Engineer: The target is the valyl-tRNA synthetase modifier from Legionella, or possibly one domain of it. The site is a mostly helical surface with aromatic, aliphatic and charged side chains, and the binder is an antibody Fv.

Target: MDKKMATKLAVLCSALFVTGMCFSSQIDKEAISRRCDNVYNTLDRMFEEQKHEPCAYDVQYAGWVMQGAAALVRSERYPTALKNLRIAGGNLIRVYSKAQECAYFSPKVKSSLDEISLLINELENNSN

Starting design: VH: QVELVQSGAEVKKPGESLKISCKGSGYDFTDYWLGWVRQAPGKGLEWMGEIDLAQSIMEYSPSFQGQVTISADKSISTAYLQWSSLKASDTAMYYCARESRRPRPPEYWGQGTLVTVSS VL: DIALTQPASVSGSPGQSITISCTGTSSDDGGIFFVSWYQQHPGKAPKLMIYEDNRRSSGVSNRFSGSKSGNTASLTISGLQAEDEADYYCSSRRRIDAITVFGGGTKLTVL

Structure prediction before any mutation:
């Protein structure tokens, strides 16, 4: 995937006339990986603060999957990283939507969920 | 009532191809992942891989990568496990299992398909 | 890779309690996620007994309980009955890619 993406974009754009708009859509793996780790750290702290509350395990699992996504991005395994992002996102959507069952965590996962959505969009747009 | 119904037992010779099936009913087939599990005679359970039916993305366990093909026909709610060239060591019971929403493990299993590969 | 190690067999008499262990060993990919336990009678598909380390699946007797400490999970069957004679598998997922792994299985014999 990475070789095809880089090749297609190099064919489509001239370096002399591409200043930001037609510039290579190569994935900034260090930035994406750091953002995945930041989500993990946020979810891990959230879990540790109230690990006895309902839905704590769902938050912990999402955090672990995000940690895995960071490692996968560093290794340039982007299709698998996307799978991890969707798994974590689905878990947090479940926590967010269950306001009664997950009363403590439900309001707290929104910002993490939004960041995961942005990460998915960035990997999808840059890996095609 | 969720049900996974697998195709019948197969007796094959080494080198032959084979495609076995798993049909899901009682639920929205594409809402869940579906996995395949191998159990050689007298041996334990081995996770072979899975398919995300919504996106047609397959993930294989390392020891099965390149050994089998997982696929599906969503129009008939059916997943497949396929070999291009069977070996005697492929003799086993094969189960399909519907993964619950993660992190939960597979709760619904097919009845199994016995594949026997011998000369 | 993650390996889940179980004893090959355990045995007990009716009415006794037995415990089956499942120990995760990991390489460079971190620890294991939640542990699940499956019961398999001969010729039948596995049945989910315990998920998320200690939650019983619907319809499973309270004689079955699960626990986990560190990388070691335990399935305890109290008040052992003849129908508990079966193979038992633990299962978990790798942290890095969430791929499922099974333990080697434990044959429970009820004497």
């Amino acid at each position: 995937m990475d070789k095809k993406m880089a090749t297609k974009l190099a064919v489509l754009c001239s370096a002399l006339f591409v200043t930001g708009m037609c510039f290579s859509s190569q994935i900034d793996k260090e930035a994406i990986s750091r953002r995945c780790d930041n989500v993990y750290n946020t979810l891990d702290r959230m879990f540790e603060e109230q690990k006895h509350e309902p839905c704590a395990y769902d938050v912990q699992y999402a955090g672990w999957v995000m940690q895995g996504a960071a490692a996968l991005v560093r290794s340039e395994r982007y299709p698998t990283a996307l799978k991890n992002l969707r798994i974590a996102g689905g878990n947090l959507i479940r926590v967010y939507s269950k306001a009664q069952e997950c009363a403590y965590f439900s309001p707290k996962v929104k910002s993490s969920l939004d960041e995961i959505s942005l990460l998915i969009n960035e990997l999808e747009n840059n890996s095609n | 009532q969720v049900e996974l119904v697998q195709s019948g037992a197969e007796v094959k010779k080494p080198g032959e191809s084979l495609k076995i099936s798993c049909k899901g009913s009682g639920y929205d087939f594409t809402d869940y992942w579906l996995g395949w599990v191998r159990q050689a005679p007298g041996k334990g359970l081995e996770w072979m891989g899975e398919i995300d039916l919504a996106q047609s993305i397959m993930e294989y366990s390392p020891s099965f990568q390149g050994q089998v093909t997982i696929s599906a026909d969503k129009s008939i709610s059916t997943a497949y496990l396929q070999w291009s060239s069977l070996k005697a060591s492929d003799t086993a019971m094969y189960y399909c299992a519907r993964e619950s929403r993660r992190p939960r493990p597979p709760e619904y299993w097919g009845q199994g398909t016995l594949v026997t590969v011998s000369s | 890779d993650i390996a889940l190690t179980q004893p090959a067999s355990v045995s007990g008499s009716p009415g006794q309690s037995i415990t089956i262990s499942c120990t995760g060993t990991s390489s460079d990919d971190g620890g294991i996620f939640f542990v699940s336990w499956y019961q398999q009678h001969p010729g039948k598909a596995p049945k989910l007994m315990i998920y998320e380390d200690n939650r019983r699946s619907s319809g499973v007797s309270n004689r079955f309980s699960g626990s986990k400490s560190g990388n070691t999970a335990s399935l305890t069957i109290s008040g052992l009955q003849a129908e508990d004679e079966a193979d038992y598998y633990c299962s978990s997922r790798r942290r890095i890619d969430a791929i499922t792994v099974f333990g080697g299985g434990t044959k429970l014999t009820v004497l």

Analyst: All structures and binding effects here are computed predictions, not experimental findings. H: and L: mark the binder's heavy and light chains, and unprefixed residues are the target's. Numbering runs sequentially along each chain.

Engineer: Would the L:R95V mutant be expected to bind better or worse than the start?

Analyst: Worse, by prediction, so the start remains the working design. A long, positive side chain in CDR-L3 becomes short and nonpolar. Neither version can be placed reliably on the target, so contacts offer no explanation.

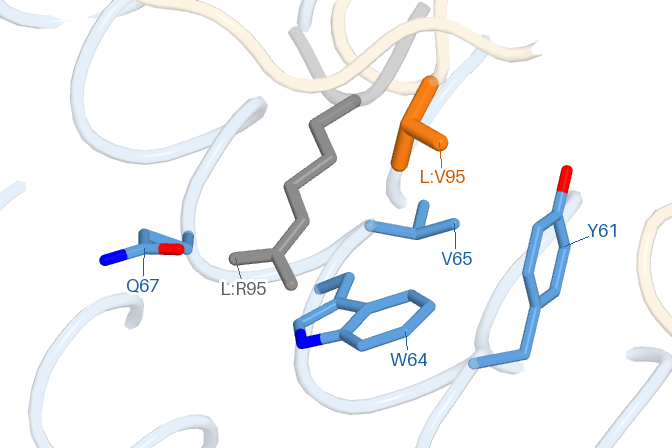
L:R95V with target Tyr61, Trp64, Val65 and Gln67, showing the old side chain in gray, the new in orange and the target's residues in blue. Throughout, dashed lines are the polar contacts of just the one model drawn; the text follows the consensus of the predictions, so the two can differ.

Engineer: Up, down or flat: predicted binding after H:D52Y?

Analyst: Up, and this becomes the working design. The binder now has a credible placement, with H:Tyr52 in CDR-H2 just grazing Arg94. Adding the ring or removing the charge could matter, but so faint a contact cannot settle which.

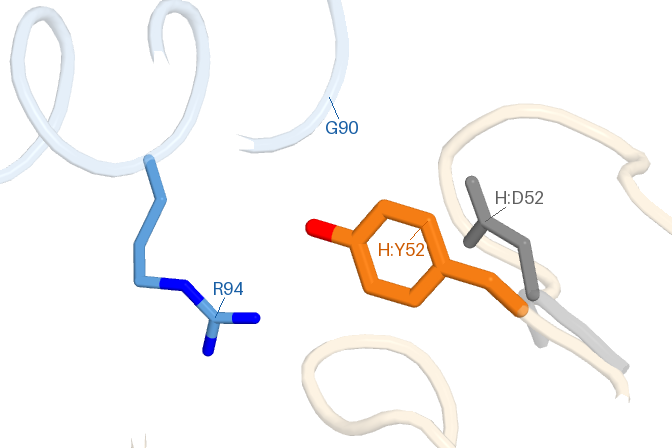
H:D52Y with target Gly90 and Arg94, the old binder laid onto the new pose.

Engineer: Do L:R94N and L:A98F together hurt or help modelled binding?

Analyst: They help greatly, and both are carried forward. In CDR-L3, L:Ala98 only brushes Tyr61 and Ile87, whereas L:Phe98 lies against Tyr61, Trp64 and Val65. Neither L:Arg94 nor L:Asn94 holds a lasting contact. Elsewhere, H:Asp31 gains a salt bridge to Arg94, L:Asp28 gains one to Arg77, and L:Ile96 meets Ala71, while L:Arg95 eases off Trp64. A phenyl ring covering a hydrophobic patch is a plausible cause, though the two mutations are not separated.

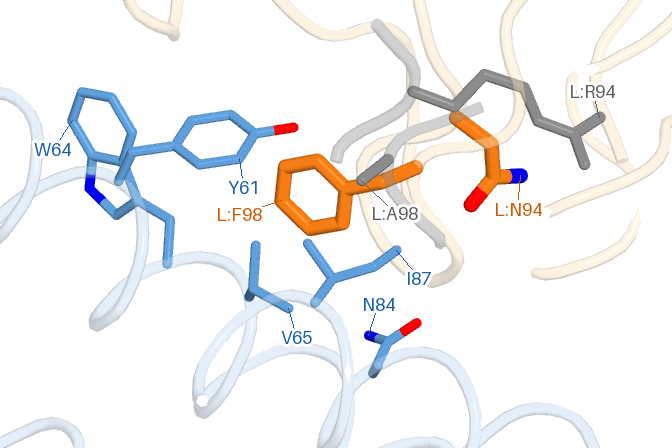
L:A98F and L:R94N with target Tyr61, Trp64, Val65, Asn84 and Ile87.

Engineer: Would a mutant with L:F34M and L:I96M bind better or worse than the working design?

Analyst: Far worse, as predicted here, so it is dropped. L:Met34 in CDR-L1 still meets Trp64, and L:Met96 keeps Ala71, Leu72 and the backbone hydrogen bond to Asn84. Farther away, the salt bridges from H:Asp31 to Lys98 and H:Arg101 to Glu101 go, and H:Gln55 trades Ile93 for the backbone of Arg86. Flexible methionines may fit less snugly than a ring and a branched side chain, but the local contacts don't explain the drop.

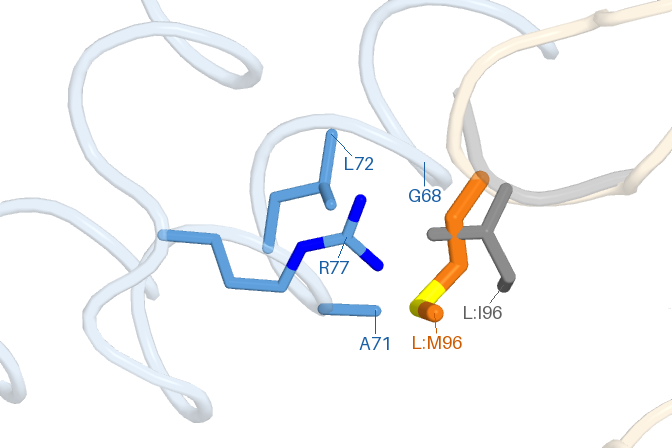
L:I96M with target Gly68, Ala71, Leu72 and Arg77.

Engineer: Is computed binding up, down or flat after H:Q55I?

Analyst: Flat, so H:Gln55 stays. Either side chain at this CDR-H2 position rests against Ile93, which suggests that glutamine's carbon stem already supplies the useful nonpolar contact.

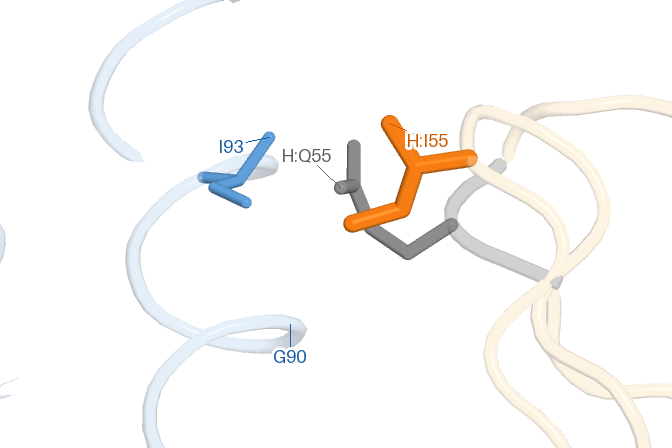
H:Q55I with target Gly90 and Ile93.

Engineer: Say whether H:E59R with L:D28P hurts or helps.

Analyst: The pair hurts predicted binding and is not kept. H:Glu59 in CDR-H2 lies against Lys83, while arginine only skims Asn84 and Ile87. In CDR-L1, proline removes the salt bridge from L:Asp28 to Arg77. L:Asp97 also loses Arg77, H:Gln55 loses Ile93, and H:Arg101 loses Glu101. Each mutation removes an acid facing a basic target residue, so a poorer charge match is a reasonable inference.

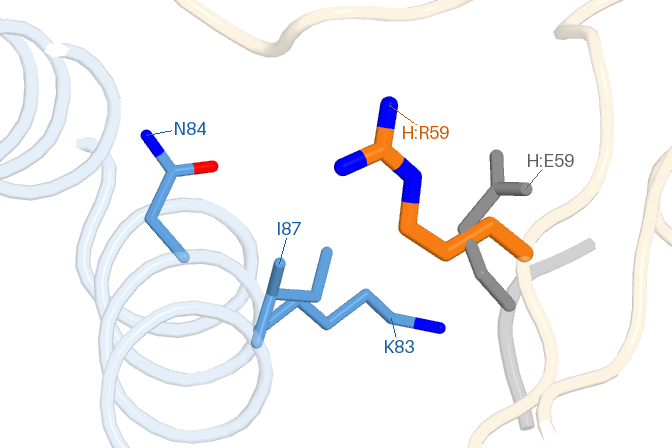
H:E59R with target Lys83, Asn84 and Ile87.

Engineer: Would L:I96L with L:F98A bind better or worse?

Analyst: The prediction is worse, and the working design stands. L:Leu96 keeps Leu72 and the backbone bond to Asn84 but loses Ala71. L:Ala98 gives up the ring's fit against Tyr61, Trp64 and Val65. L:Arg95 settles on Trp64 and L:Glu52 on Tyr57, but H:Asp31 loses its salt bridges and H:Gln55 leaves Ile93. Both mutations reduce nonpolar contact, so either could contribute.

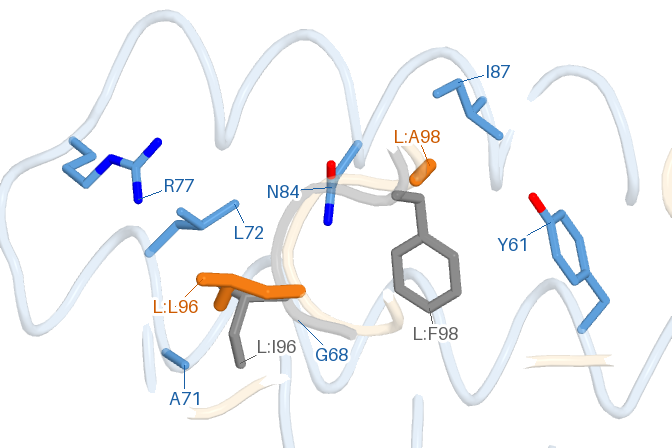
L:I96L and L:F98A with target Tyr61, Ala71, Leu72, Asn84 and Ile87.

Engineer: Up, down or flat after H:R101D and L:R95H?

Analyst: Modelled binding is sharply down, so neither stays. H:Arg101 in CDR-H3 lies along Arg94, despite their like charges, and forms a salt bridge with Glu101. Aspartate pairs with Arg94 but sits near the acidic Asp58 and Glu101, while H:Asp31 exchanges its own bridge to Arg94 for a backbone hydrogen bond. Repulsion may outweigh the new pairing. However, L:His95 also loses arginine's light touch on Trp64 and Gln67, and L:Ile96 leaves Ala71, so the cause is unresolved.

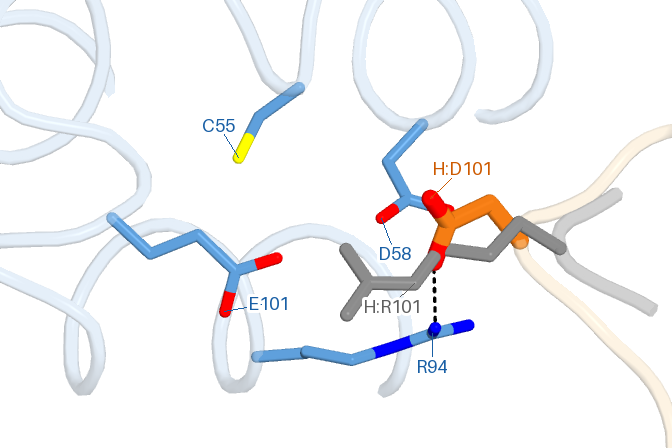
H:R101D with target Cys55, Asp58, Arg94 and Glu101.

Engineer: Does L:T100A hurt or help?

Analyst: It helps predicted binding and joins the working design. Neither threonine nor alanine at this CDR-L3 position stays in contact with the target, and H:Arg101 loses its bridge to Glu101, so contacts don't explain the gain. A smaller side chain might let the loop settle more easily.

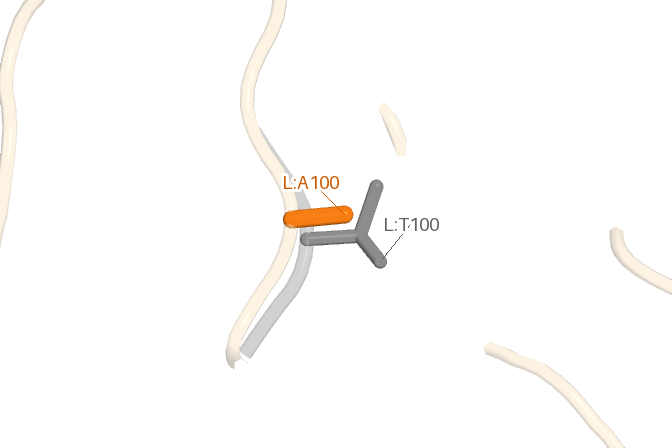
L:T100A, with no target residue close enough to be drawn.

Engineer: Would H:R101S with L:F98Y bind better or worse than that?

Analyst: Much worse in the prediction, and both are discarded. H:Ser101 no longer reaches Arg94. L:Tyr98 keeps Val65 and hydrogen-bonds to the backbone of Trp64, but stops nestling against Tyr61 and Trp64. H:Tyr52 gains Gly90, while H:Asp31 loses its salt bridge to Arg94, H:Gln55 leaves Ile93 and H:Ile57 leaves Ile87. The hydroxyl may pull the ring out of place, though losing the arginine could matter as much.

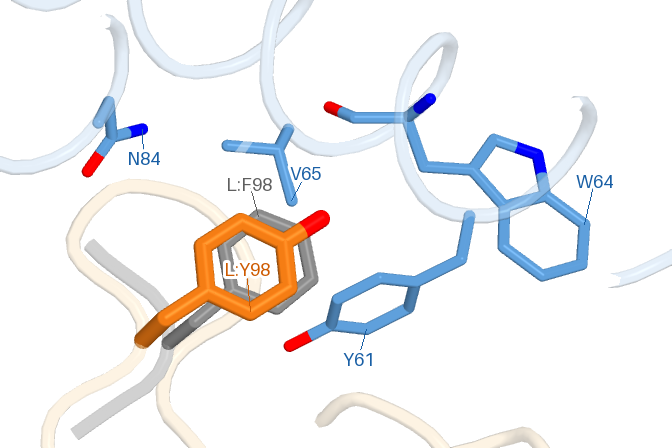
L:F98Y with target Tyr61, Trp64, Val65 and Asn84.

Engineer: Is expected binding up, down or flat with L:F33G?

Analyst: Down, so L:Phe33 stays. Its ring in CDR-L1 sits against Tyr61 and Trp64, and glycine holds neither. H:Tyr52 gains Gly90 and H:Arg101 regains Glu101, but H:Asp31 loses its bridge to Arg94. The missing aromatic contact is the likely cost.

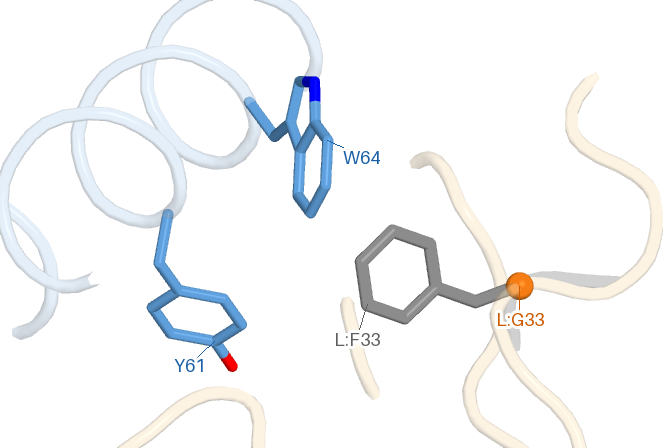
L:F33G with target Tyr61 and Trp64.

Engineer: Say whether L:F33V hurts or helps.

Analyst: It hurts computed binding and is set aside. Valine also loses Tyr61 and Trp64, and the bridge from L:Asp28 to Arg77 goes. Taken with glycine, this suggests that being nonpolar is not enough: the position needs a ring's reach or flat face.

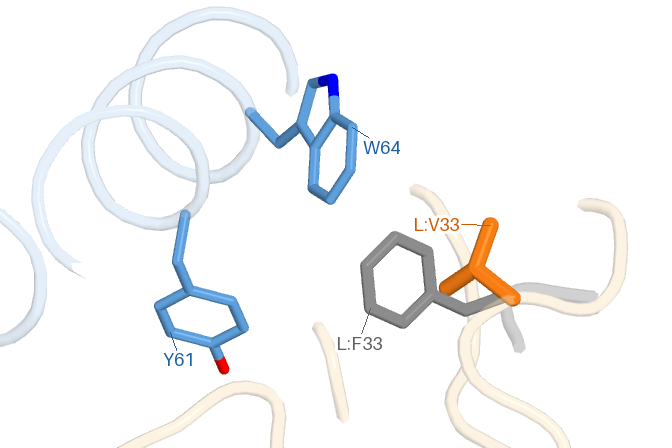
L:F33V with target Tyr61 and Trp64.

Engineer: Would H:S56N with L:F98A bind better or worse?

Analyst: It is predicted to bind far worse, leaving the working design unchanged. Neither H:Ser56 nor H:Asn56 in CDR-H2 engages the target consistently. L:Ala98 only grazes Tyr61 and Ile87, where phenylalanine covers Tyr61, Trp64 and Val65. H:Asp31 and L:Asp28 lose their salt bridges, although H:Tyr52 hydrogen-bonds to Arg94 and both H:Pro103 and L:Glu52 meet Tyr57. The lost ring is the likelier cause, but the asparagine cannot be excluded.

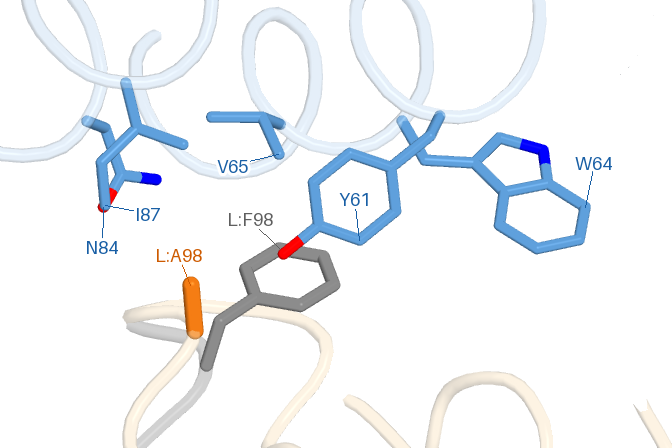
L:F98A with target Tyr61, Trp64, Val65, Asn84 and Ile87.

Engineer: Up, down or flat after L:I96T and L:I99D?

Analyst: Predicted binding is down, and neither is kept. L:Thr96 retains Leu72 and the backbone bond to Asn84 but loses Gly68 and Ala71. Also in CDR-L3, L:Ile99 brushes Lys83, yet aspartate forms no lasting contact there despite its opposite charge. H:Glu59 gains Ile87. Lost nonpolar surface at either position could account for the result.

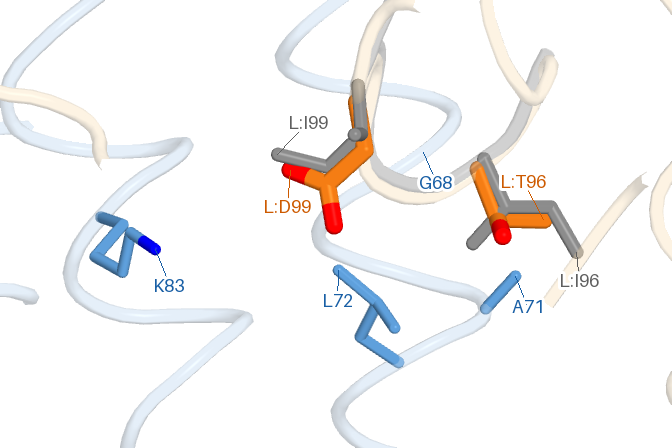
L:I96T and L:I99D with target Gly68, Ala71, Leu72 and Lys83.

Engineer: Which design ranks best overall?

Analyst: The one carrying H:D52Y, L:R94N, L:A98F and L:T100A. It is predicted to bind far better than the start, with a confidently modelled interface.

Final design: VH: QVELVQSGAEVKKPGESLKISCKGSGYDFTDYWLGWVRQAPGKGLEWMGEIYLAQSIMEYSPSFQGQVTISADKSISTAYLQWSSLKASDTAMYYCARESRRPRPPEYWGQGTLVTVSS VL: DIALTQPASVSGSPGQSITISCTGTSSDDGGIFFVSWYQQHPGKAPKLMIYEDNRRSSGVSNRFSGSKSGNTASLTISGLQAEDEADYYCSSRNRIDFIAVFGGGTKLTVL

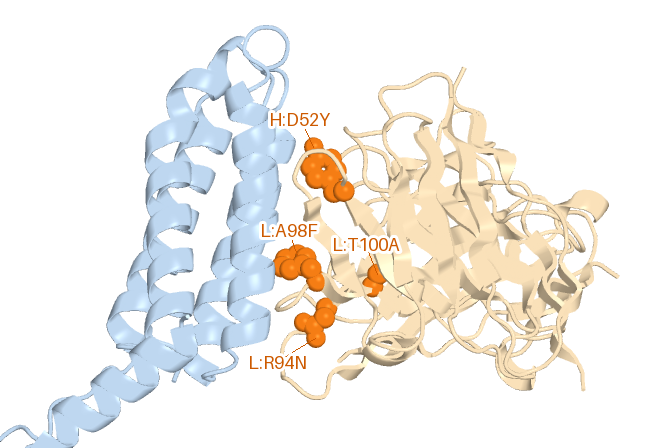
The whole final complex, with the target pale blue, the binder pale orange and side chains that differ from the start as orange spheres.

Engineer: What does this target want from a binder?

Analyst: The predictions favor aromatic rings against the patch of Tyr61, Trp64 and Val65. The evidence is cleanest for L:Phe33, which is mutated alone, while support for L:Phe98 and L:Phe34 comes from paired mutations. H:Arg102 and H:Pro103 also meet Tyr61. Nearby, branched, nonpolar L:Ile96 fits Gly68, Ala71 and Leu72, and H:Trp33 and H:Ile57 cover Ile87.

Around that core, they favor acids facing the target's bases: H:Asp31 at Arg94 and Lys98, H:Glu59 at Lys83, and L:Asp28 and L:Asp97 at Arg77. H:Tyr52 and L:Ala100 are preferred for unclear reasons, and H:Gln55 tolerates isoleucine.

They argue against shrinking L:Phe33. With the caution due to paired mutations, they also argue against shrinking L:Phe98 or giving it a hydroxyl, replacing L:Ile96, removing those acids, or exchanging H:Arg101 for a short polar or acidic side chain.